# Substitutions in a minibinder against an HxlR-type helix-turn-helix protein

The target was an HTH hxlR-type domain-containing protein from Mycolicibacterium madagascariense, possibly a single domain of it. The site spanned helices, strands and nearby loops.

Target sequence: MEVALELIGTRSAMTLLREAFLGARRFDDLVARAGLSSMTASVRLKEFVAAGLMYKRPYQASYGTRCEYVLTDLGHACQPVVRALMQFGMEVEHSERVALDRSADAAS

Starting binder, 92 residues: DKEILRSLDNSLKRFEIELEDYLIKKDDVDEEKIEEVIDDFIDDMKDIYSDKAGDNKKLLKKIKKLLKKYEKRHKKVLKRVLKEKKKKKGHH

Predicted structure:
Amino acid sequence: MEVALELIGTRSAMTLLREAFLGARRFDDLVARAGLSSMTASVRLKEFVAAGLMYKRPYQASYGTRCEYVLTDLGHACQPVVRALMQFGMEVEHSERVALDRSADAAS
Amino acid sequence: DKEILRSLDNSLKRFEIELEDYLIKKDDVDEEKIEEVIDDFIDDMKDIYSDKAGDNKKLLKKIKKLLKKYEKRHKKVLKRVLKEKKKKKGHH
């Protein structure tokens, strides 16, 4: 658990992983979709590559090779964690909505 | 050409500001690790903007010059901020 928290236990790390699971692969796409500063994204991506969660893969373009960030098998193992966090967030939002509806019912 | 170079310049300037802010806020900074982060960012910018330039040799040369300029600037920011932090820790 300590190792997992050190790698993915921040908002920025989980947000980048979410966007990677949703198909973002290029640095500029990951930064834009995650809504992170380039500095924060650069730090997290370097940590992911160093830990074996991602690797930079050459991508053949019309005029040369480009790089993209690809999830490894270990990186994909994070997907249940990301999904559980998203589901819990939806549960919290639902609970807040129910509380609002109870307040509205009591006022009527 | 001008729009591509302006976009790159803006990204490099923004990263410089973000880098300084990151360094100021962090208590412990591994200089070698951050130097590698800078190298990785410059490499990512090279990849993105070389793709935008295509086979435009003139633009590619200008992109390389701009990247080299800011690599030096970013590494200067790293050294300056870390030196300032060492002064504060050594003052007792």
């Amino acid at each position: 658990m300590e190792v997992a928290l050190e790698l993915i236990g921040t908002r920025s790390a989980m947000t980048l992983l979410r966007e990677a699971f949703l198909g973002a692969r290029r640095f500029d796409d990951l930064v834009a979709r995650a809504g992170l500063s380039s500095m924060t994204a650069s730090v997290r991506l370097k940590e992911f590559v160093a830990a074996g969660l991602m690797y930079k893969r050459p991508y053949q373009a019309s005029y040369g090779t480009r790089c993209e960030y690809v999830l490894t098998d270990l990186g994909h193992a994070c997907q249940p964690v990301v999904r559980a966090l998203m589901q819990f967030g939806m549960e919290v939002e639902h609970s807040e909505r129910v509380a609002l509806d109870r307040s509205a019912d009591a006022a009527s | 050409d001008k729009e591509i170079l302006r976009s790159l310049d803006n990204s490099l300037k923004r990263f410089e500001i973000e880098l300084e802010d990151y360094l100021i806020k962090k208590d412990d900074v591994d200089e070698e690790k951050i130097e590698e982060v800078i190298d990785d960012f410059i490499d990512d910018m090279k990849d993105i903007y070389s793709d935008k330039a295509g086979d435009n040799k003139k633009l590619l040369k200008k992109i390389k010059k701009l990247l080299k300029k800011y690599e030096k600037r970013h590494k200067k920011v790293l050294k300056r901020v870390l030196k300032e932090k060492k002064k504060k820790k050594g003052h007792h």

Every structure and binding effect here was computed, not measured. Each step modified the best design so far, called the baseline, and was compared with it. Substituted residues always belong to the binder.

## Step 1: serine 50 to alanine

Ser50, in the binder's second helix, had no steady contact with the target. The substitution was predicted to be harmless and was not kept. Alanine made no lasting contact either, which probably explains the indifference.

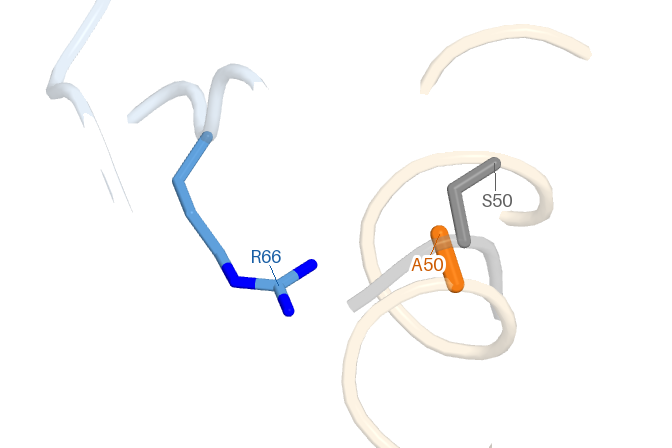
Serine 50 to alanine near target Arg66, with the old side chain gray, the new one orange and the target blue. Each close-up shows one of several predicted models, with close polar atoms joined by dashes; the text goes by what most predictions agree on, which may be fewer bonds.

## Step 2: lysine 33 to glutamate, methionine 45 to leucine

In the same helix, Lys33 formed a salt bridge with target Glu47, and Met45 rested on target Phe27. Together the substitutions were predicted to be harmless, leaving the baseline unchanged. Both contacts vanished, as did binder Asp40's salt bridge to target Lys46, which Glu33 only grazed. The contacts do not explain why this cost so little.

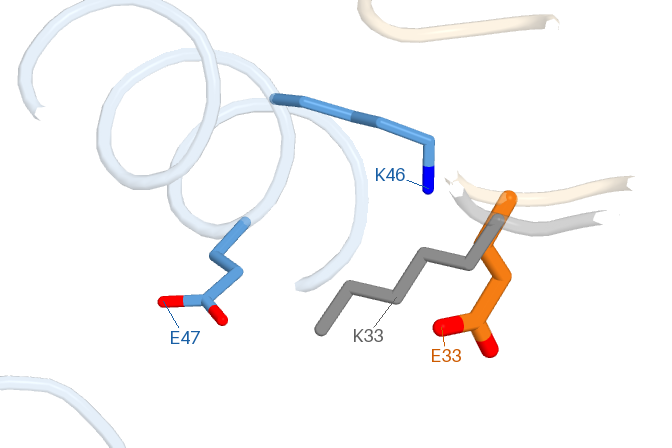
Lysine 33 to glutamate, with target Lys46 and Glu47.

## Step 3: glutamate 18 to glutamine, aspartate 40 to asparagine

Glu18, in the first helix, lay against target Ser37 and hydrogen-bonded to the backbone of Ser38 and Met39. Asp40, in the second, paired with target Lys46. This combination was predicted to be harmful. Gln18 kept glutamate's contacts, while Asn40 traded the salt bridge for hydrogen bonds to target Lys56 and Tyr69. Losing either charge could have been responsible.

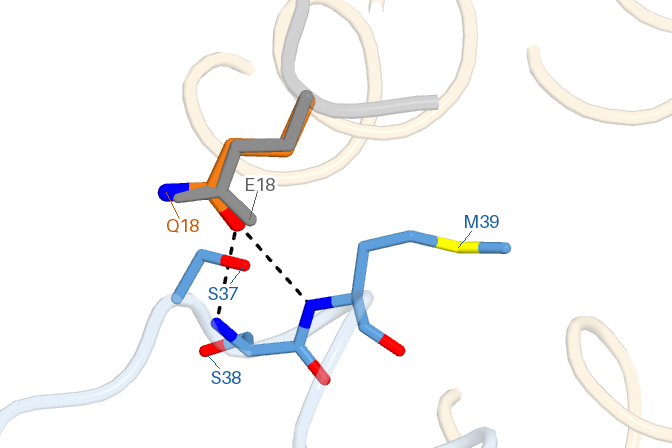
Glutamate 18 to glutamine, with target Ser37, Ser38 and Met39.

## Step 4: aspartate 40 to leucine

Here Asp40, the partner of target Lys46, was replaced alone. Leucine was predicted to be helpful and entered the baseline. It packed against target Leu45 and Lys46. Lysine has a long hydrocarbon stem, and covering that nonpolar patch was probably worth more than an exposed salt bridge.

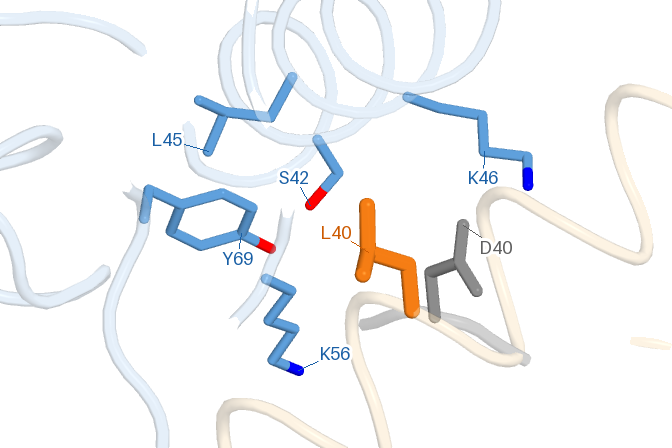
Aspartate 40 to leucine, with target Ser42, Leu45, Lys46, Lys56 and Tyr69.

## Step 5: glutamate 18 to methionine

Glu18 still hydrogen-bonded to the backbone of target Ser38 and Met39. The prediction for methionine was strongly harmful. It touched target Ser37 and Met39 but lost the hydrogen bonds. Backbone NH groups at the start of a helix welcome a carboxylate, so glutamate was probably capping the target's helix.

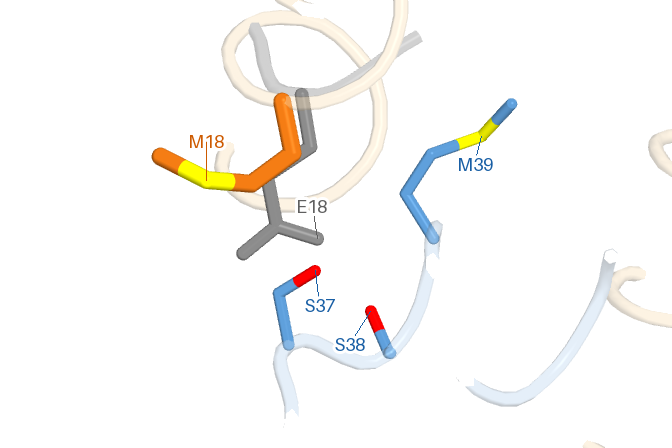
Methionine replacing glutamate 18 beside target Ser37, Ser38 and Met39.

## Step 6: phenylalanine 41 to methionine, aspartate 51 to valine

Phe41, in the second helix, sat against target Phe27 and Ser38. Further along, Asp51 formed salt bridges with target Arg26 and Arg66. The pair was predicted to be very harmful. Met41 only brushed target Ser42, Val51 touched Arg66 without pairing with its charge, and binder Met45 and Ile48 left target Phe27. Binder Lys33 regained its bridge to target Glu47, apparently too little to offset these losses.

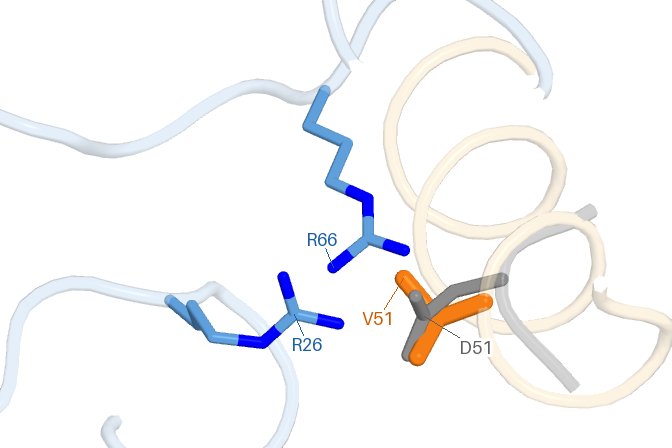
Aspartate 51 to valine, with target Arg26 and Arg66.

## Step 7: phenylalanine 15 to leucine, aspartate 44 to valine

Phe15, in the first helix, covered target Ser38 and Met39. Asp44, in the second, touched target Phe27, paired with Lys56 and hydrogen-bonded to Tyr69. These substitutions were predicted to be severely harmful. The binder could not be placed reliably, so there were no new contacts to interpret.

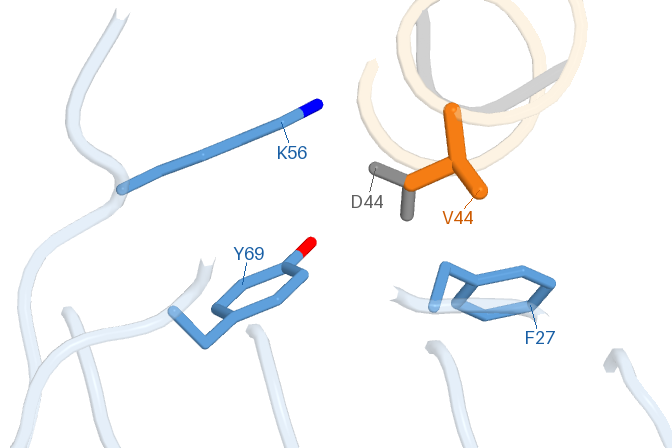
Aspartate 44 to valine, overlaid on the earlier pose with target Phe27, Lys56 and Tyr69.

## Step 8: aspartate 44 to isoleucine

This time only Asp44 changed, beside target Phe27, Lys56 and Tyr69. Isoleucine alone was predicted to be severely harmful, and again the binding pose was uncertain. Like valine, it is branched close to the backbone and has no polar group, so it probably suited neither the lysine's amine nor the tyrosine's hydroxyl.

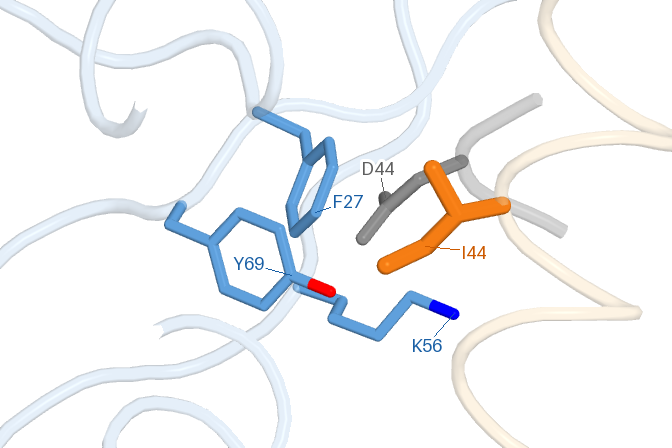
Aspartate 44 to isoleucine, with target Phe27, Lys56 and Tyr69.

## Step 9: aspartate 47 to lysine

Asp47, in the second helix, lay along a target strand at Arg66 and Cys67, hydrogen-bonding to the latter's backbone. Reversing its charge was predicted to be harmful. Lys47 touched target Thr65 and Cys67, but lost the hydrogen bond and came close to target Lys56, where like charges probably repelled.

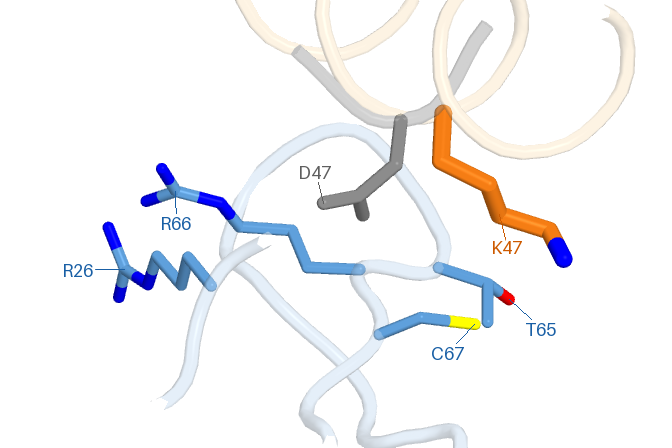
Aspartate 47 to lysine, with target Arg26, Thr65, Arg66 and Cys67.

## Step 10: phenylalanine 15 to leucine, glutamate 18 to glutamine

Both original residues engaged target Ser38 and Met39, Phe15 by packing and Glu18 by hydrogen bonding. The prediction was strongly harmful. The same contacts persisted, so they offer no explanation. A smaller nonpolar surface or a weaker, uncharged helix cap might have been the cause.

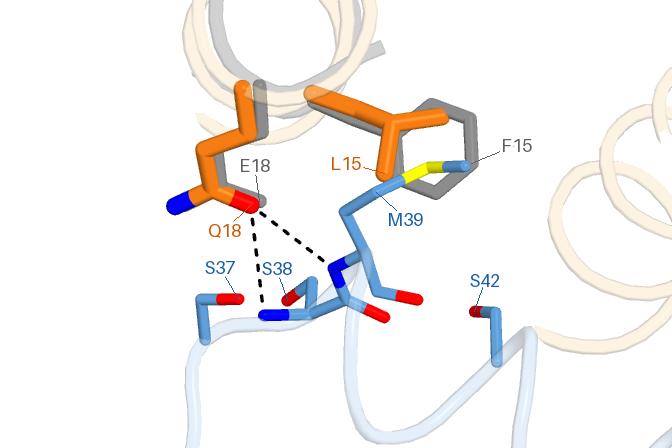
Phenylalanine 15 to leucine and glutamate 18 to glutamine, with target Ser37, Ser38, Met39 and Ser42.

## Step 11: glutamate 36 to glutamine, aspartate 55 to isoleucine

Glu36, in the second helix, formed a salt bridge with target Lys46, while Asp55, in the following loop, skimmed target Tyr63. The substitutions were predicted to be harmless but were not adopted. Gln36 still leaned on Lys46, and Ile55 remained peripheral. A renewed bridge between binder Lys33 and target Glu47 may have offset the lost one.

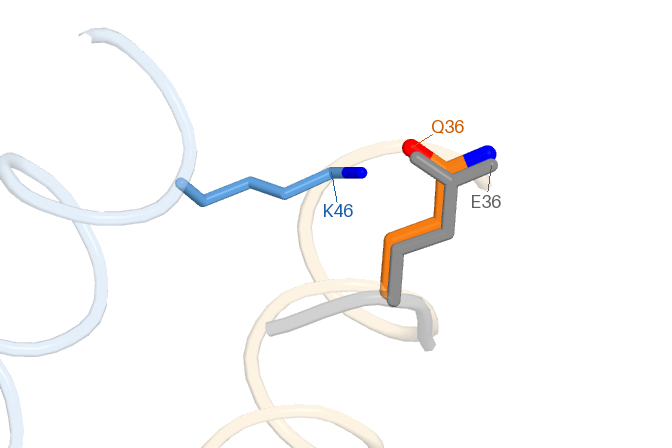
Glutamate 36 to glutamine, with target Lys46.

## Step 12: tyrosine 22 to arginine, aspartate 47 to proline

Tyr22, in the first helix, covered target Met39 and Val43, and Asp47 held the strand at target Arg66 and Cys67. A very harmful effect was predicted. Arg22 kept Met39 and hydrogen-bonded to target Thr40 but left Val43. Pro47 hardly reached the strand, and binder Glu18 lost its backbone hydrogen bonds. Proline may have distorted the helix, though either substitution could have shifted the interface.

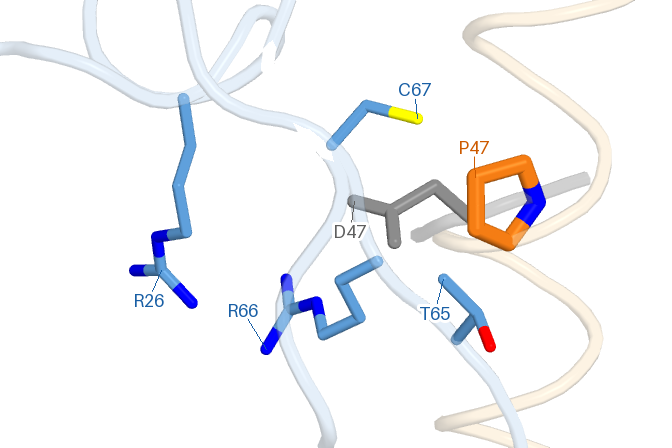
Aspartate 47 to proline, with target Arg26, Thr65, Arg66 and Cys67.

## Step 13: phenylalanine 15 to histidine, phenylalanine 41 to methionine, aspartate 55 to lysine

The phenylalanines flanked target Ser38, with Phe15 also on Met39 and Phe41 on Phe27. Asp55 lightly touched target Tyr63. The trio was predicted to be severely harmful and gave no trustworthy pose. Replacing both phenyl rings plausibly weakened the central packing.

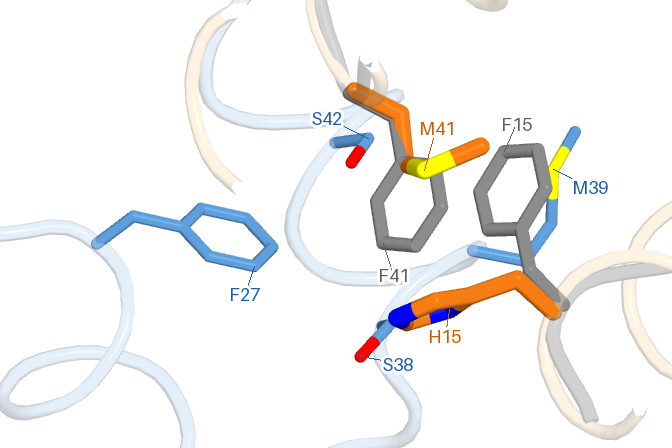
Phenylalanine 15 to histidine and phenylalanine 41 to methionine, overlaid on the earlier pose with target Phe27, Ser38, Met39 and Ser42.

## Step 14: aspartate 44 to asparagine, isoleucine 48 to valine, aspartate 55 to proline

Asp44 engaged target Phe27, Lys56 and Tyr69. Ile48, a turn later, touched target Phe27 and Asp28, and Asp55 skimmed Tyr63. Predicted to be helpful, all three substitutions joined the baseline.

Asn44 hydrogen-bonded to both Lys56 and Tyr69, suggesting that this position needed polarity more than charge. Val48 retained only Asp28, Pro55 settled against Tyr63, and binder Leu40 shifted from target Leu45 to Ser42. No single substitution could be credited.

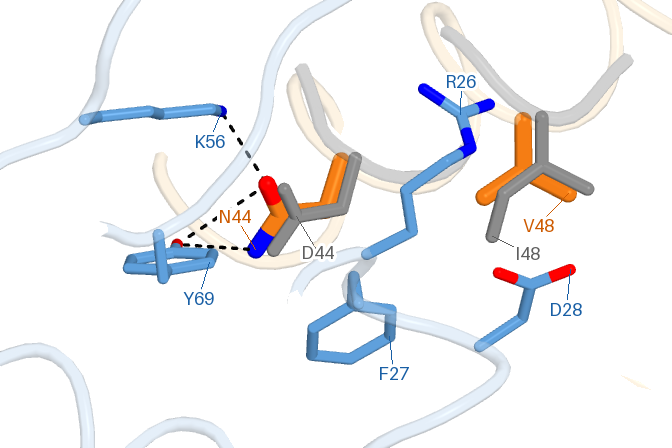
Aspartate 44 to asparagine and isoleucine 48 to valine, with target Arg26, Phe27, Asp28, Lys56 and Tyr69.

## Step 15: phenylalanine 15 to methionine, valine 37 to glycine, asparagine 44 to glutamine

Phe15 covered target Ser38 and Met39, and Asn44 bonded to target Lys56 and Tyr69. Val37, in the second helix, nestled among target Met39, Ser42 and Val43. The combination was predicted to be severely harmful, with no dependable pose. Glycine could have left a cavity and loosened the helix, but the other substitutions may also have contributed.

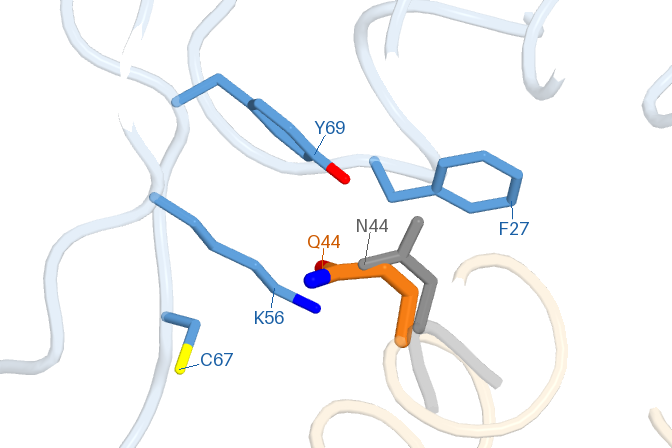
Asparagine 44 to glutamine, overlaid on the earlier pose with target Phe27, Lys56, Cys67 and Tyr69.

## Step 16: phenylalanine 41 to methionine

Phe41, against target Phe27 and Ser38, was now replaced by itself. Methionine was predicted to be very harmful. It only grazed target Phe27 and Ser42, while binder Leu40 and Met45 lost their respective contacts with Ser42 and Phe27. A rigid ring seemed to support the surrounding packing, and its loss may also explain much of steps 6 and 13.

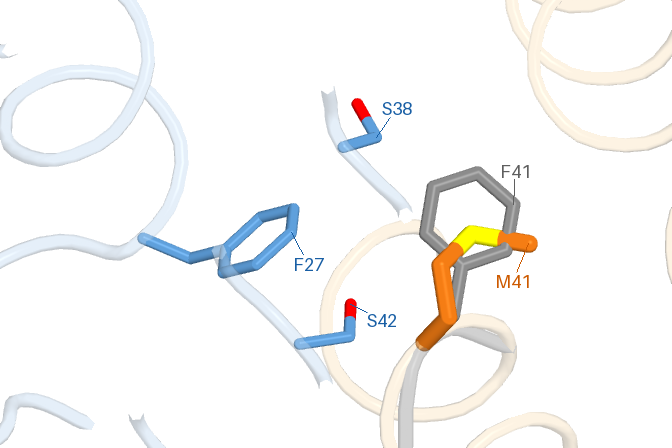
Phenylalanine 41 to methionine, with target Phe27, Ser38 and Ser42.

## Step 17: lysine 33 to phenylalanine, phenylalanine 41 to tyrosine

In this baseline Lys33 scarcely reached target Lys46, while Phe41 lay on target Phe27 and Ser38. The pair was predicted to be helpful and was carried forward. Phe33 spread across target Val43, Lys46 and Glu47, and Tyr41 preserved the old ring's contacts, although binder Asp43 lost a salt bridge to target Lys56. The added nonpolar coverage was a plausible reason, but neither substitution was tested alone.

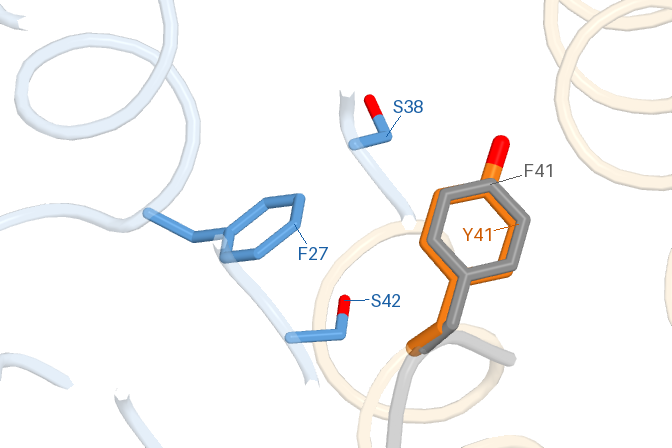
Phenylalanine 41 to tyrosine, with target Phe27, Ser38 and Ser42.

## Step 18: phenylalanine 33 to alanine, aspartate 47 to isoleucine, aspartate 51 to asparagine

Phe33 covered target Val43, Lys46 and Glu47. Asp47 bonded to target Arg26 and the Cys67 backbone, and Asp51 paired with target Arg26 and Arg66. The prediction was strongly harmful. Ala33 lost nearly all contact, Ile47 merely rested on the strand, and Asn51 offered only a hydrogen bond to Arg66. Binder Asn44 and Met45 also lost contacts. Reduced packing and unpaired arginines probably both mattered.

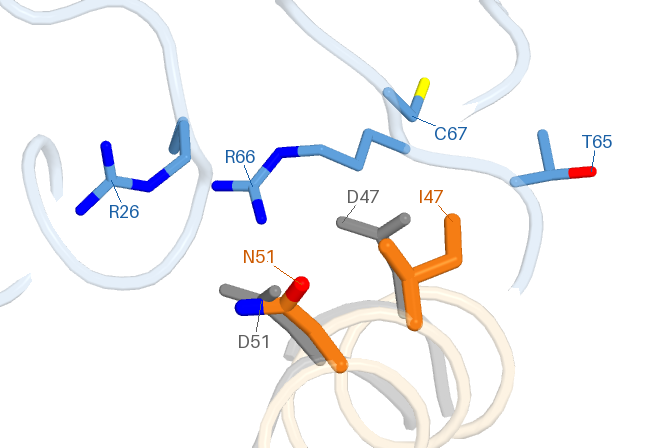
Aspartate 47 to isoleucine and aspartate 51 to asparagine, with target Arg26, Thr65, Arg66 and Cys67.

## The final design and the target's preferences

The best design came from step 17 and carried the substitutions Phe33, Leu40, Tyr41, Asn44, Val48 and Pro55. Its predicted binding was far better than that of the start, and its interface was confidently modelled.

Final binder: DKEILRSLDNSLKRFEIELEDYLIKKDDVDEEFIEEVIDLYIDNMKDVYSDKAGPNKKLLKKIKKLLKKYEKRHKKVLKRVLKEKKKKKGHH

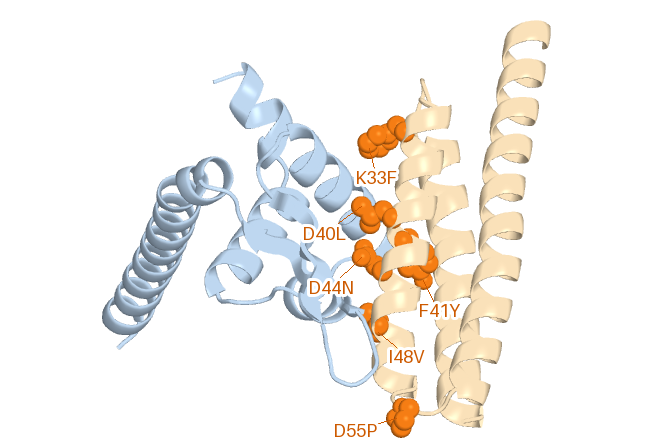
The final complex, with the target pale blue, the binder pale orange and the substituted side chains as orange spheres.

The predictions favored nonpolar coverage of the target helix from Ser38 to Glu47. Binder Phe15, Leu19, Tyr22 and Val37 surrounded target Met39, while Phe33 and Leu40 flanked target Lys46. Of these, only leucine 40 was shown to help by itself. Position 41 did best with an aromatic ring against target Phe27.

Elsewhere the predictions favored polar groups: glutamate at binder position 18 for the backbone of target Ser38 and Met39, and asparagine or aspartate at 44 for target Lys56 and Tyr69. Aspartates at 47 and 51 suited the region around target Arg26, Arg66 and Cys67. Binder positions 36, 50 and 55 appeared more forgiving.

The clearest things to avoid were methionine at 18 or 41, a branched nonpolar residue at 44 and a positive charge at 47. Replacing Phe15, or putting glycine or proline into the binding helix, also fared badly in the predictions, though only in combination with other substitutions.